Tuning a nanobody against shikimate kinase

This site on shikimate kinase from a Bacteroidales bacterium posed a problem of mixed chemistry. Glutamates, which are costly to remove from water, lay beside aromatic and aliphatic side chains that favor burial, and a binder had to accommodate both. All structures and binding outcomes described here were computed rather than measured.

Target sequence: MHTTDRIFLVGFMGSGKTTAGRKLASRLGWSFIDLDELIERDNGMSVAKIFAERGEEWFRTVESNALREIGNNRNTVISTGGGTPCFFGNMEFMLKNGLTVYLKMTPEKLNRRLSRSTAGRPLLKNIGKKELPGYISALLNERELWYSRAEITIEIERGNISALLSLIKNRLG

Starting nanobody: QVQLVETGGGLVQPGGSLRLSCTASGFSIRLSTMTWYRQAPGKQRELVAVITSIRFITNYTDSVRGRFTISRDNTKNMVYLQMNSLKPEDTAVYYCNVEFLDSWGQGTQVTVSS

Predicted complex (target, then binder):
Amino acid sequence: MHTTDRIFLVGFMGSGKTTAGRKLASRLGWSFIDLDELIERDNGMSVAKIFAERGEEWFRTVESNALREIGNNRNTVISTGGGTPCFFGNMEFMLKNGLTVYLKMTPEKLNRRLSRSTAGRPLLKNIGKKELPGYISALLNERELWYSRAEITIEIERGNISALLSLIKNRLG
Amino acid sequence: QVQLVETGGGLVQPGGSLRLSCTASGFSIRLSTMTWYRQAPGKQRELVAVITSIRFITNYTDSVRGRFTISRDNTKNMVYLQMNSLKPEDTAVYYCNVEFLDSWGQGTQVTVSS
Repeated sequence: MHTTDRIFLVGFMGSGKTTAGRKLASRLGWSFIDLDELIERDNGMSVAKIFAERGEEWFRTVESNALREIGNNRNTVISTGGGTPCFFGNMEFMLKNGLTVYLKMTPEKLNRRLSRSTAGRPLLKNIGKKELPGYISALLNERELWYSRAEITIEIERGNISALLSLIKNRLG
Repeated sequence: QVQLVETGGGLVQPGGSLRLSCTASGFSIRLSTMTWYRQAPGKQRELVAVITSIRFITNYTDSVRGRFTISRDNTKNMVYLQMNSLKPEDTAVYYCNVEFLDSWGQGTQVTVSS
């Protein structure tokens, strides 16, 4: 049994990782890091602008480095980006360095959540409501290969993390 | 600087075929989900096709399903749209795009008329 002092949250954009992560960290008395916010802070520009100016491969390299830099933090919950697990051995790194949690959500539920907000997501501005479910389904289908490797998979309703907290506590137990 | 340049458009009769190409510069498409859009005169731009970066999972808007095929060649840094059984309703300017980009190239005109 290994003592867990890092928790990595993975899942599609719109799955509520940041909200759930803040709540979980609070209930554990731990620190919270949003990986995308950390990258934005370190680079002085938004993720969307980084992608637009430098391209996705550059962003994924920066993301991988940032993930490894925080992998030494103790008692920390980390919310990762929707693509983080899929590149540069990042999922393997997270599996070796902490407890991994997939916040699973159906394409239909993701569509409802993403349809309500397009802030900071140029993709969603360009995809009509009728076309969005097909886009989500294709991308989620691909990313499931990495998300499903998480040690805990859970669907969270309305930010209620009580079941997740129980699973985490029982995992060590 | 990230750029996407569309080529291969032209005038074609109904029932004909065209192959559009999208050349990327300033970034590698290897890790990116790529898309084709179109915009007919007086209409909003609409998504036509998507292809994912790792398993090449595709999806299409219903009006082109079975007639259009999106593909990619990561070694050439290119994305393609094969358009078969073309109809007058397919007349539009066609654009490729990448998930994070909020700007558009010049596109390539496809005109289907008798």

Residues are numbered sequentially along each chain, not by an antibody convention. Each variant was made from the best nanobody so far, called the parent sequence, and compared with it.

1. F100Y added a hydroxyl to a CDR3 ring that lay against target F51, A52, G55 and E56. Relative to the parent sequence, it greatly strengthened the predicted association and was kept. Y100 retained only F51, while binder L47 reached target Y135 and binder D102 formed a salt bridge with target K125. The benefit may have come from a shift in how the nanobody sat.

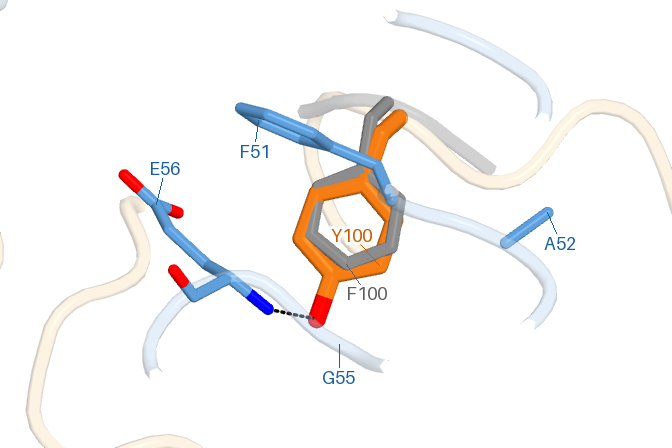
F100Y is shown with the old side chain in gray, the new one in orange, and target F51, A52, G55 and E56 in blue. The close-ups each come from a single predicted structure, whose polar contacts are dashed; the text counts only contacts that most of the models share.

2. S53H put an imidazole in place of a CDR2 serine that grazed target E142. This variant was predicted to bind much worse and was dropped. No reliable pose emerged, so crowding by the ring was only a possible explanation.

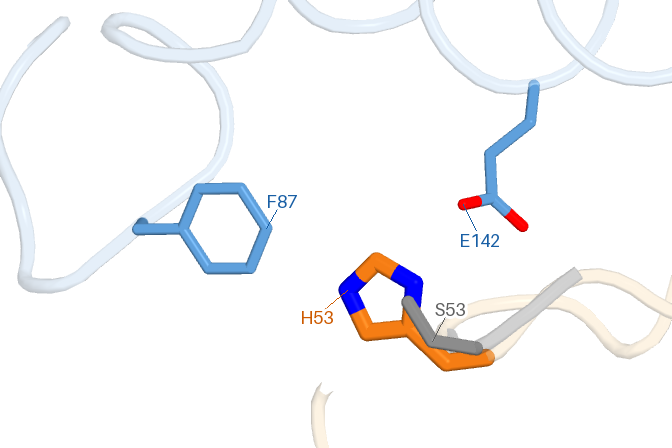
S53H is shown beside target F87 and E142.

3. S53K replaced the same serine, at the edge of target E142, with a long, positively charged side chain. Per the model, it severely impaired recognition, and serine stayed. The complex could not be placed with confidence. As with histidine, size may have mattered, outweighing any attraction to the glutamate.

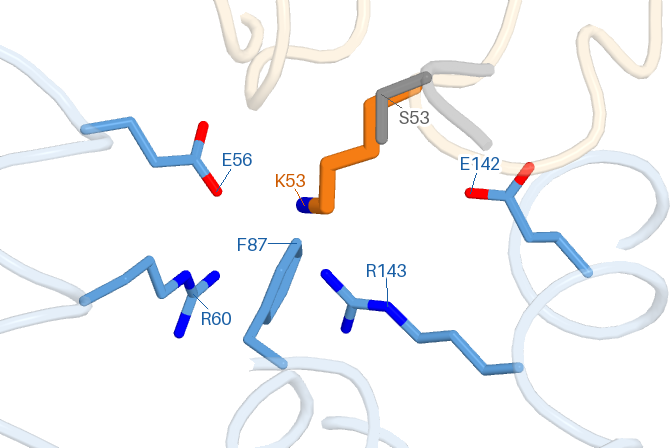
S53K is laid onto the parent's pose near target E56, R60, F87, E142 and R143.

4. Y100D exchanged the CDR3 tyrosine resting on target F51 for a short carboxylate. It greatly weakened the predicted association and was discarded. There was no dependable structure, but losing the ring and bringing negative charge near target E56 were both plausible costs.

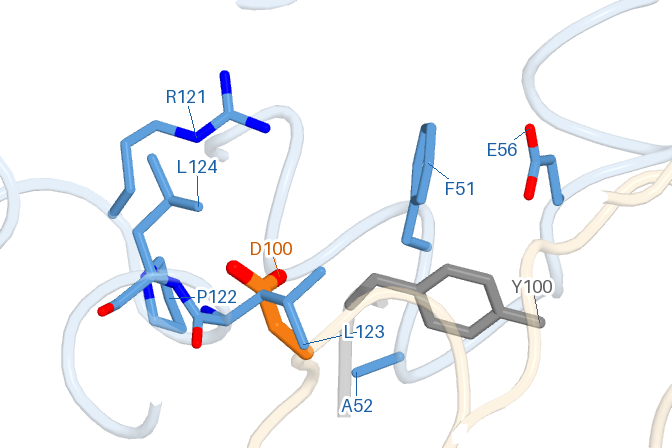
Y100D is laid onto the parent's pose near target F51, E56, R121, P122 and L123.

5. S53P introduced proline at the CDR2 serine that skimmed target E142. The modelled interface bound worse, so the parent sequence stood. P53 packed against E142, and that closer contact did not explain the loss. Proline's backbone restriction may have suited this version of the loop poorly.

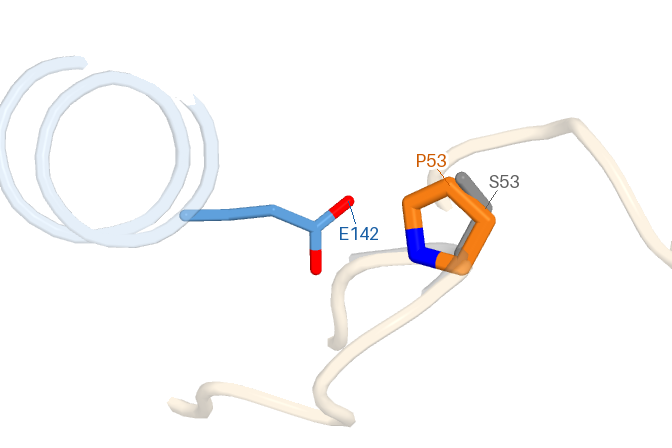
S53P is shown beside target E142.

6. R55S shortened a CDR2 arginine that touched target L145 and hydrogen-bonded through its backbone to target E142. Per the model, it impaired recognition and was not kept. S55 preserved the backbone bond but lost L145, suggesting that arginine's hydrocarbon stem had provided useful packing.

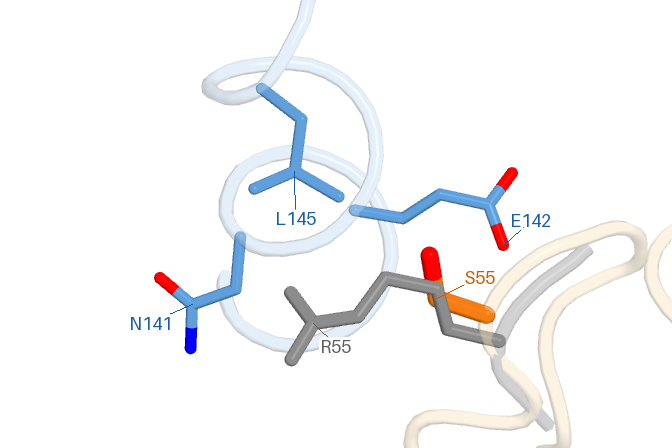
R55S is shown with target N141, E142 and L145.

7. L31F and T33V in CDR1 came together with E99L in CDR3. Binder L31 had contacted target E57, R60, F87 and F88, and T33 had brushed target Y135 and L139. Binder E99 had touched target L123 and formed a salt bridge with target R121, but sat near the like-charged target E56. Relative to the parent sequence, the three mutations greatly strengthened the predicted association and were carried forward. F31 added target E56 to its contacts, V33 remained marginal, and L99 packed against target I127 and Y135 with a backbone hydrogen bond to target N126. Binder Y37 also bonded to the N126 backbone, although some contacts elsewhere lapsed, including the salt bridge from binder R30 to target E57. Better nonpolar packing and less repulsion were likely contributors, but no single mutation could be credited.

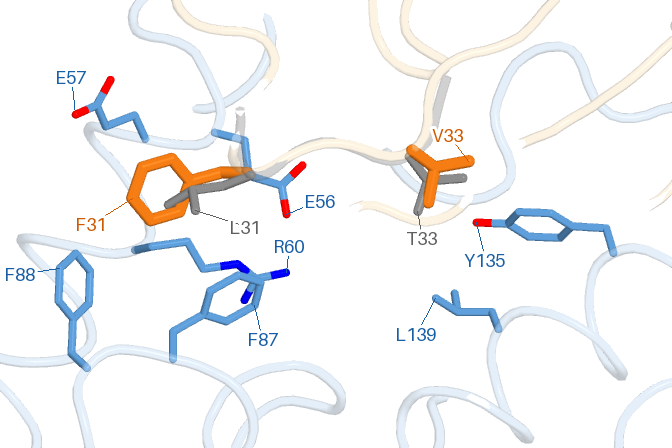
L31F and T33V are shown with target E56, E57, R60, F87, F88, Y135 and L139.

8. F31M, F56I and Y100N removed an aromatic ring from each CDR. Binder F31 had covered the target patch around F87 and F88, and F56 had grazed target E142. Y100 by now lay against target F51, G55, E56 and P122 and bonded to the E56 backbone. The variant was predicted to bind much worse and was set aside. It gave no trustworthy pose; the rings at 31 and 100, having more contacts to lose, were the likelier causes.

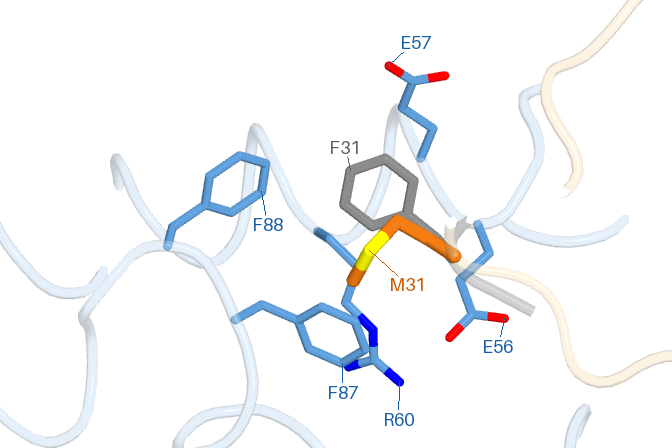
F31M is laid onto the parent's pose among target E56, E57, R60, F87 and F88.

9. S53P and R55Q were paired in CDR2. The serine had lightly touched target F87 and E142, while the arginine had packed against target E142 and L145 and made the backbone bond to E142. Per the model, the pair enhanced recognition, and both joined the parent sequence. Q55 kept arginine's contacts and P53 only brushed E142, so the contacts did not explain the gain. Since proline alone had been unfavorable, glutamine either outweighed its cost or changed how the loop accommodated it.

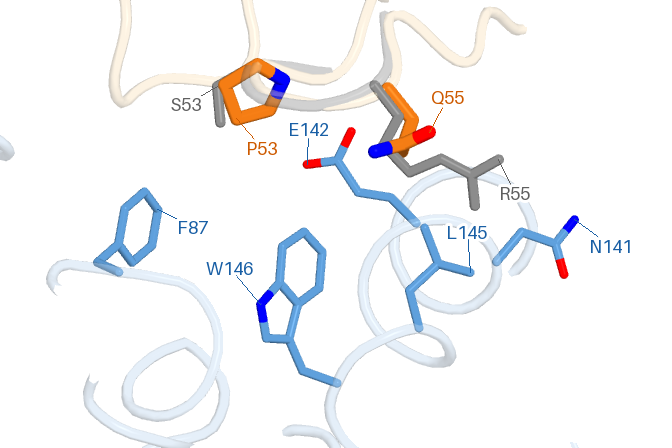
R55Q and S53P are shown with target F87, N141, E142, L145 and W146.

10. F31L, P53S and L99E restored three starting residues. Binder F31 had contacted target E56, E57, R60, F87 and F88, P53 had skimmed target E142, and L99 had rested on target L123, I127 and Y135. The reversions greatly weakened the predicted association and were rejected. L31 lost target E56, and E99 lost Y135, though it bonded to the backbone of target N126. A smaller side chain at 31 and a charge among nonpolar neighbors at 99 may both have hurt.

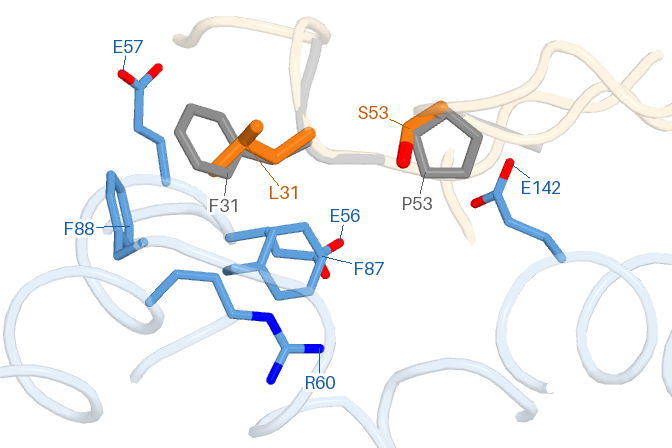
F31L and P53S are shown with target E56, E57, R60, F87, F88 and E142.

11. V33P in CDR1 accompanied T52I and I57Y in CDR2. Binder V33 had touched target Y135, T52 had fitted against target A138, L139 and E142 with a hydrogen bond to E142, and I57 had met target A138, N141 and E142. The computed interface bound much worse, and the parent sequence was retained. No reliable pose was found. Loss of the threonine hydroxyl, extra bulk against the helix and backbone strain from proline were all possible causes.

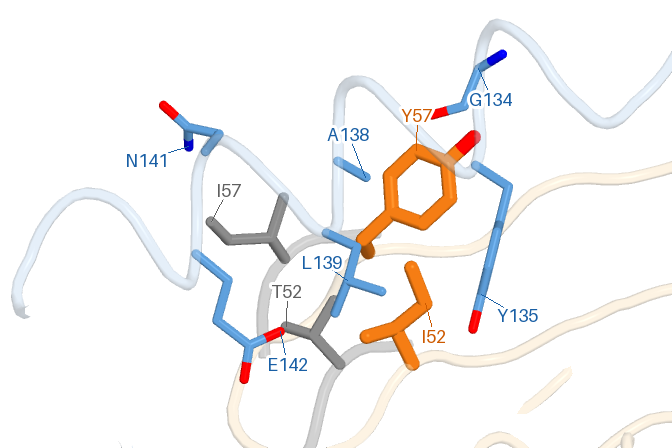
T52I and I57Y are shown with target G134, Y135, A138, L139, N141 and E142.

12. Q55V and L99R changed the CDR2 glutamine lying on target E142 and L145 and the CDR3 leucine lying on target L123, I127 and Y135. Per the model, they severely impaired recognition, and neither was kept. V55 preserved glutamine's contacts. R99 bonded to the backbone of target K125 and N126 but left L123, while binder Y37 and Y100 lost packing against target N126 and G55, respectively. This pointed to the arginine, without excluding valine.

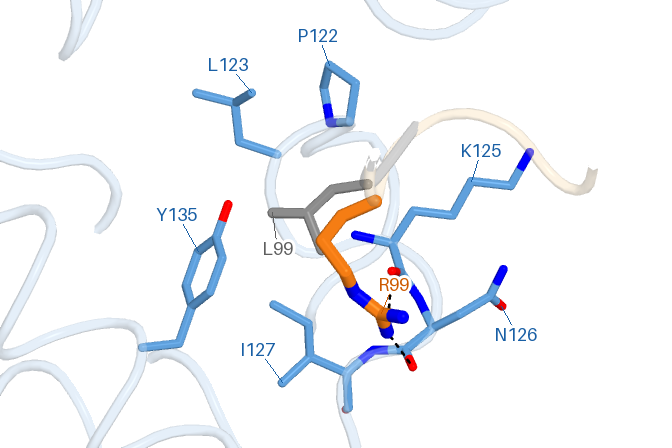
L99R is shown with target P122, L123, K125, N126, I127 and Y135.

13. R30F and S32R in CDR1 were combined with L99R. In the parent sequence, R30 again had its salt bridge to target E57, S32 hydrogen-bonded to target E56, and L99 occupied its nonpolar patch. The mutations greatly weakened the predicted association and were dropped. With no credible pose, disruption of the two polar contacts could not be separated from the effect of charge at 99.

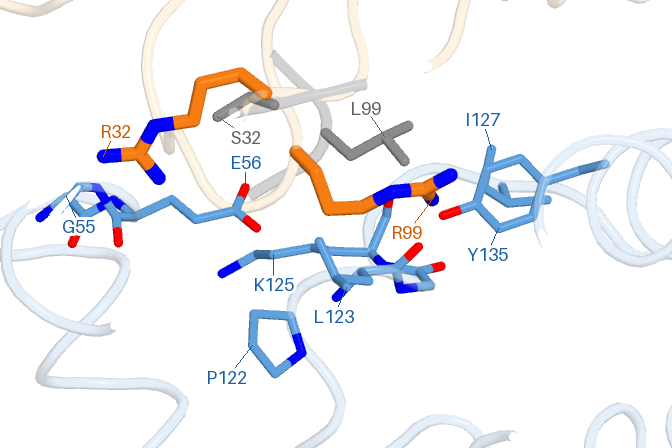
L99R and S32R are laid onto the parent's pose near target E56, E57, L123, I127 and Y135.

14. S32Y alone enlarged the CDR1 serine that hydrogen-bonded to target E56. This variant was expected to bind much worse and was discarded. Its placement was uncertain. Tyrosine also carries a hydroxyl, but its ring probably held that group too far out and needed more room than was available.

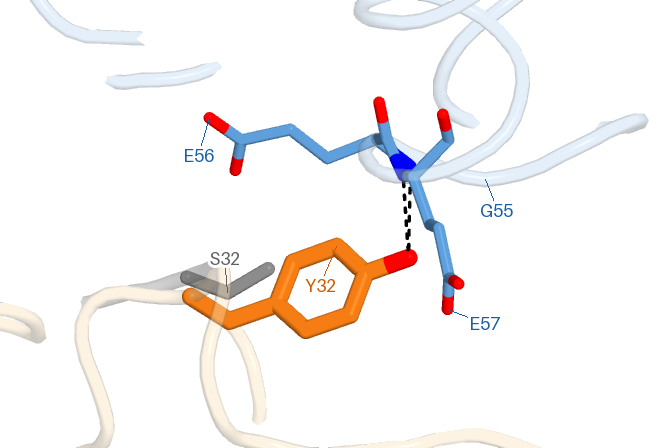
S32Y is shown with target G55, E56 and E57.

15. Q55N and F56N in CDR2 came with Y100I in CDR3. Binder Q55 had packed against target E142 and L145, F56 had grazed E142, and Y100 had contacted target F51, G55, E56 and P122. Per the model, the combination severely impaired recognition and was not adopted. N55 kept only its backbone bond to E142, and N56 remained peripheral. I100 touched target F51 and L123 but lacked tyrosine's bond to the E56 backbone. The losses at 55 and 100 probably outweighed the packing gained elsewhere.

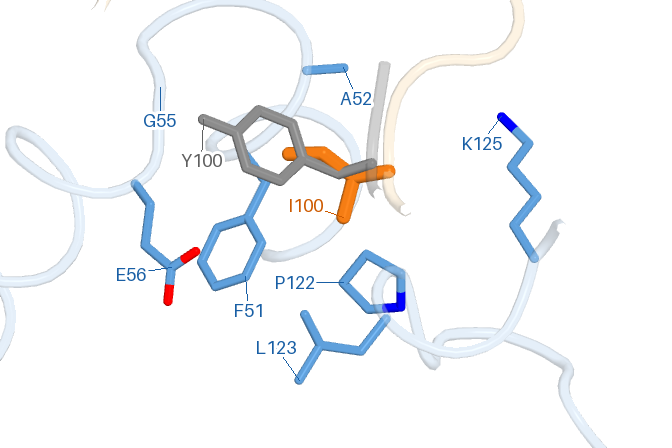
Y100I is shown with target F51, G55, E56, P122 and L123.

The best design overall was variant 9, carrying L31F, T33V, S53P, R55Q, E99L and F100Y. It was predicted to bind far better than the starting nanobody, with a confidently modelled interface.

Final nanobody: QVQLVETGGGLVQPGGSLRLSCTASGFSIRFSVMTWYRQAPGKQRELVAVITPIQFITNYTDSVRGRFTISRDNTKNMVYLQMNSLKPEDTAVYYCNVLYLDSWGQGTQVTVSS

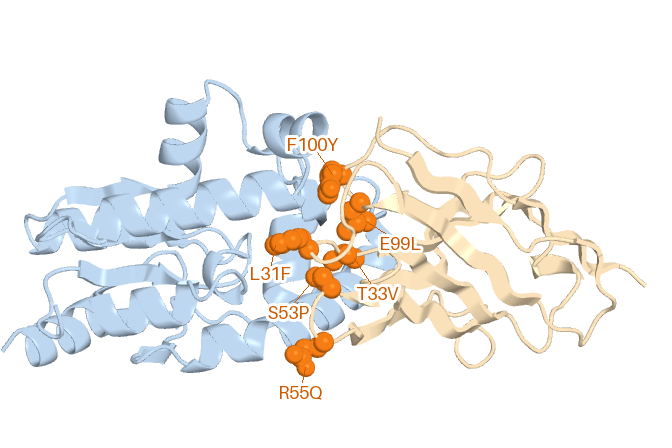
The final complex is shown with the target in pale blue, the binder in pale orange, and side chains that differ from the start as orange spheres.

The predictions favored a binder that covered the target's nonpolar patches and met its glutamates with well-placed polar groups. Tyrosine at binder position 100, against target F51 and the E56 backbone, had the clearest individual support. Phenylalanine at 31, on target F87 and F88, and leucine at 99, on target L123, I127 and Y135, were favored as part of a group. Along the target helix bearing E142 and L145, the preferred CDR2 had a hydrogen-bonding threonine at 52, isoleucines at 54 and 57, and a side chain at 55 able to reach L145, best of all glutamine paired with proline at 53. Binder R30, S32 and D102 supplied polar partners for target E57, E56 and K125, respectively. The predictions disfavored bulky residues at 32 or 53, serine at 55, and every variant that put charge back at 99 or removed the ring at 100.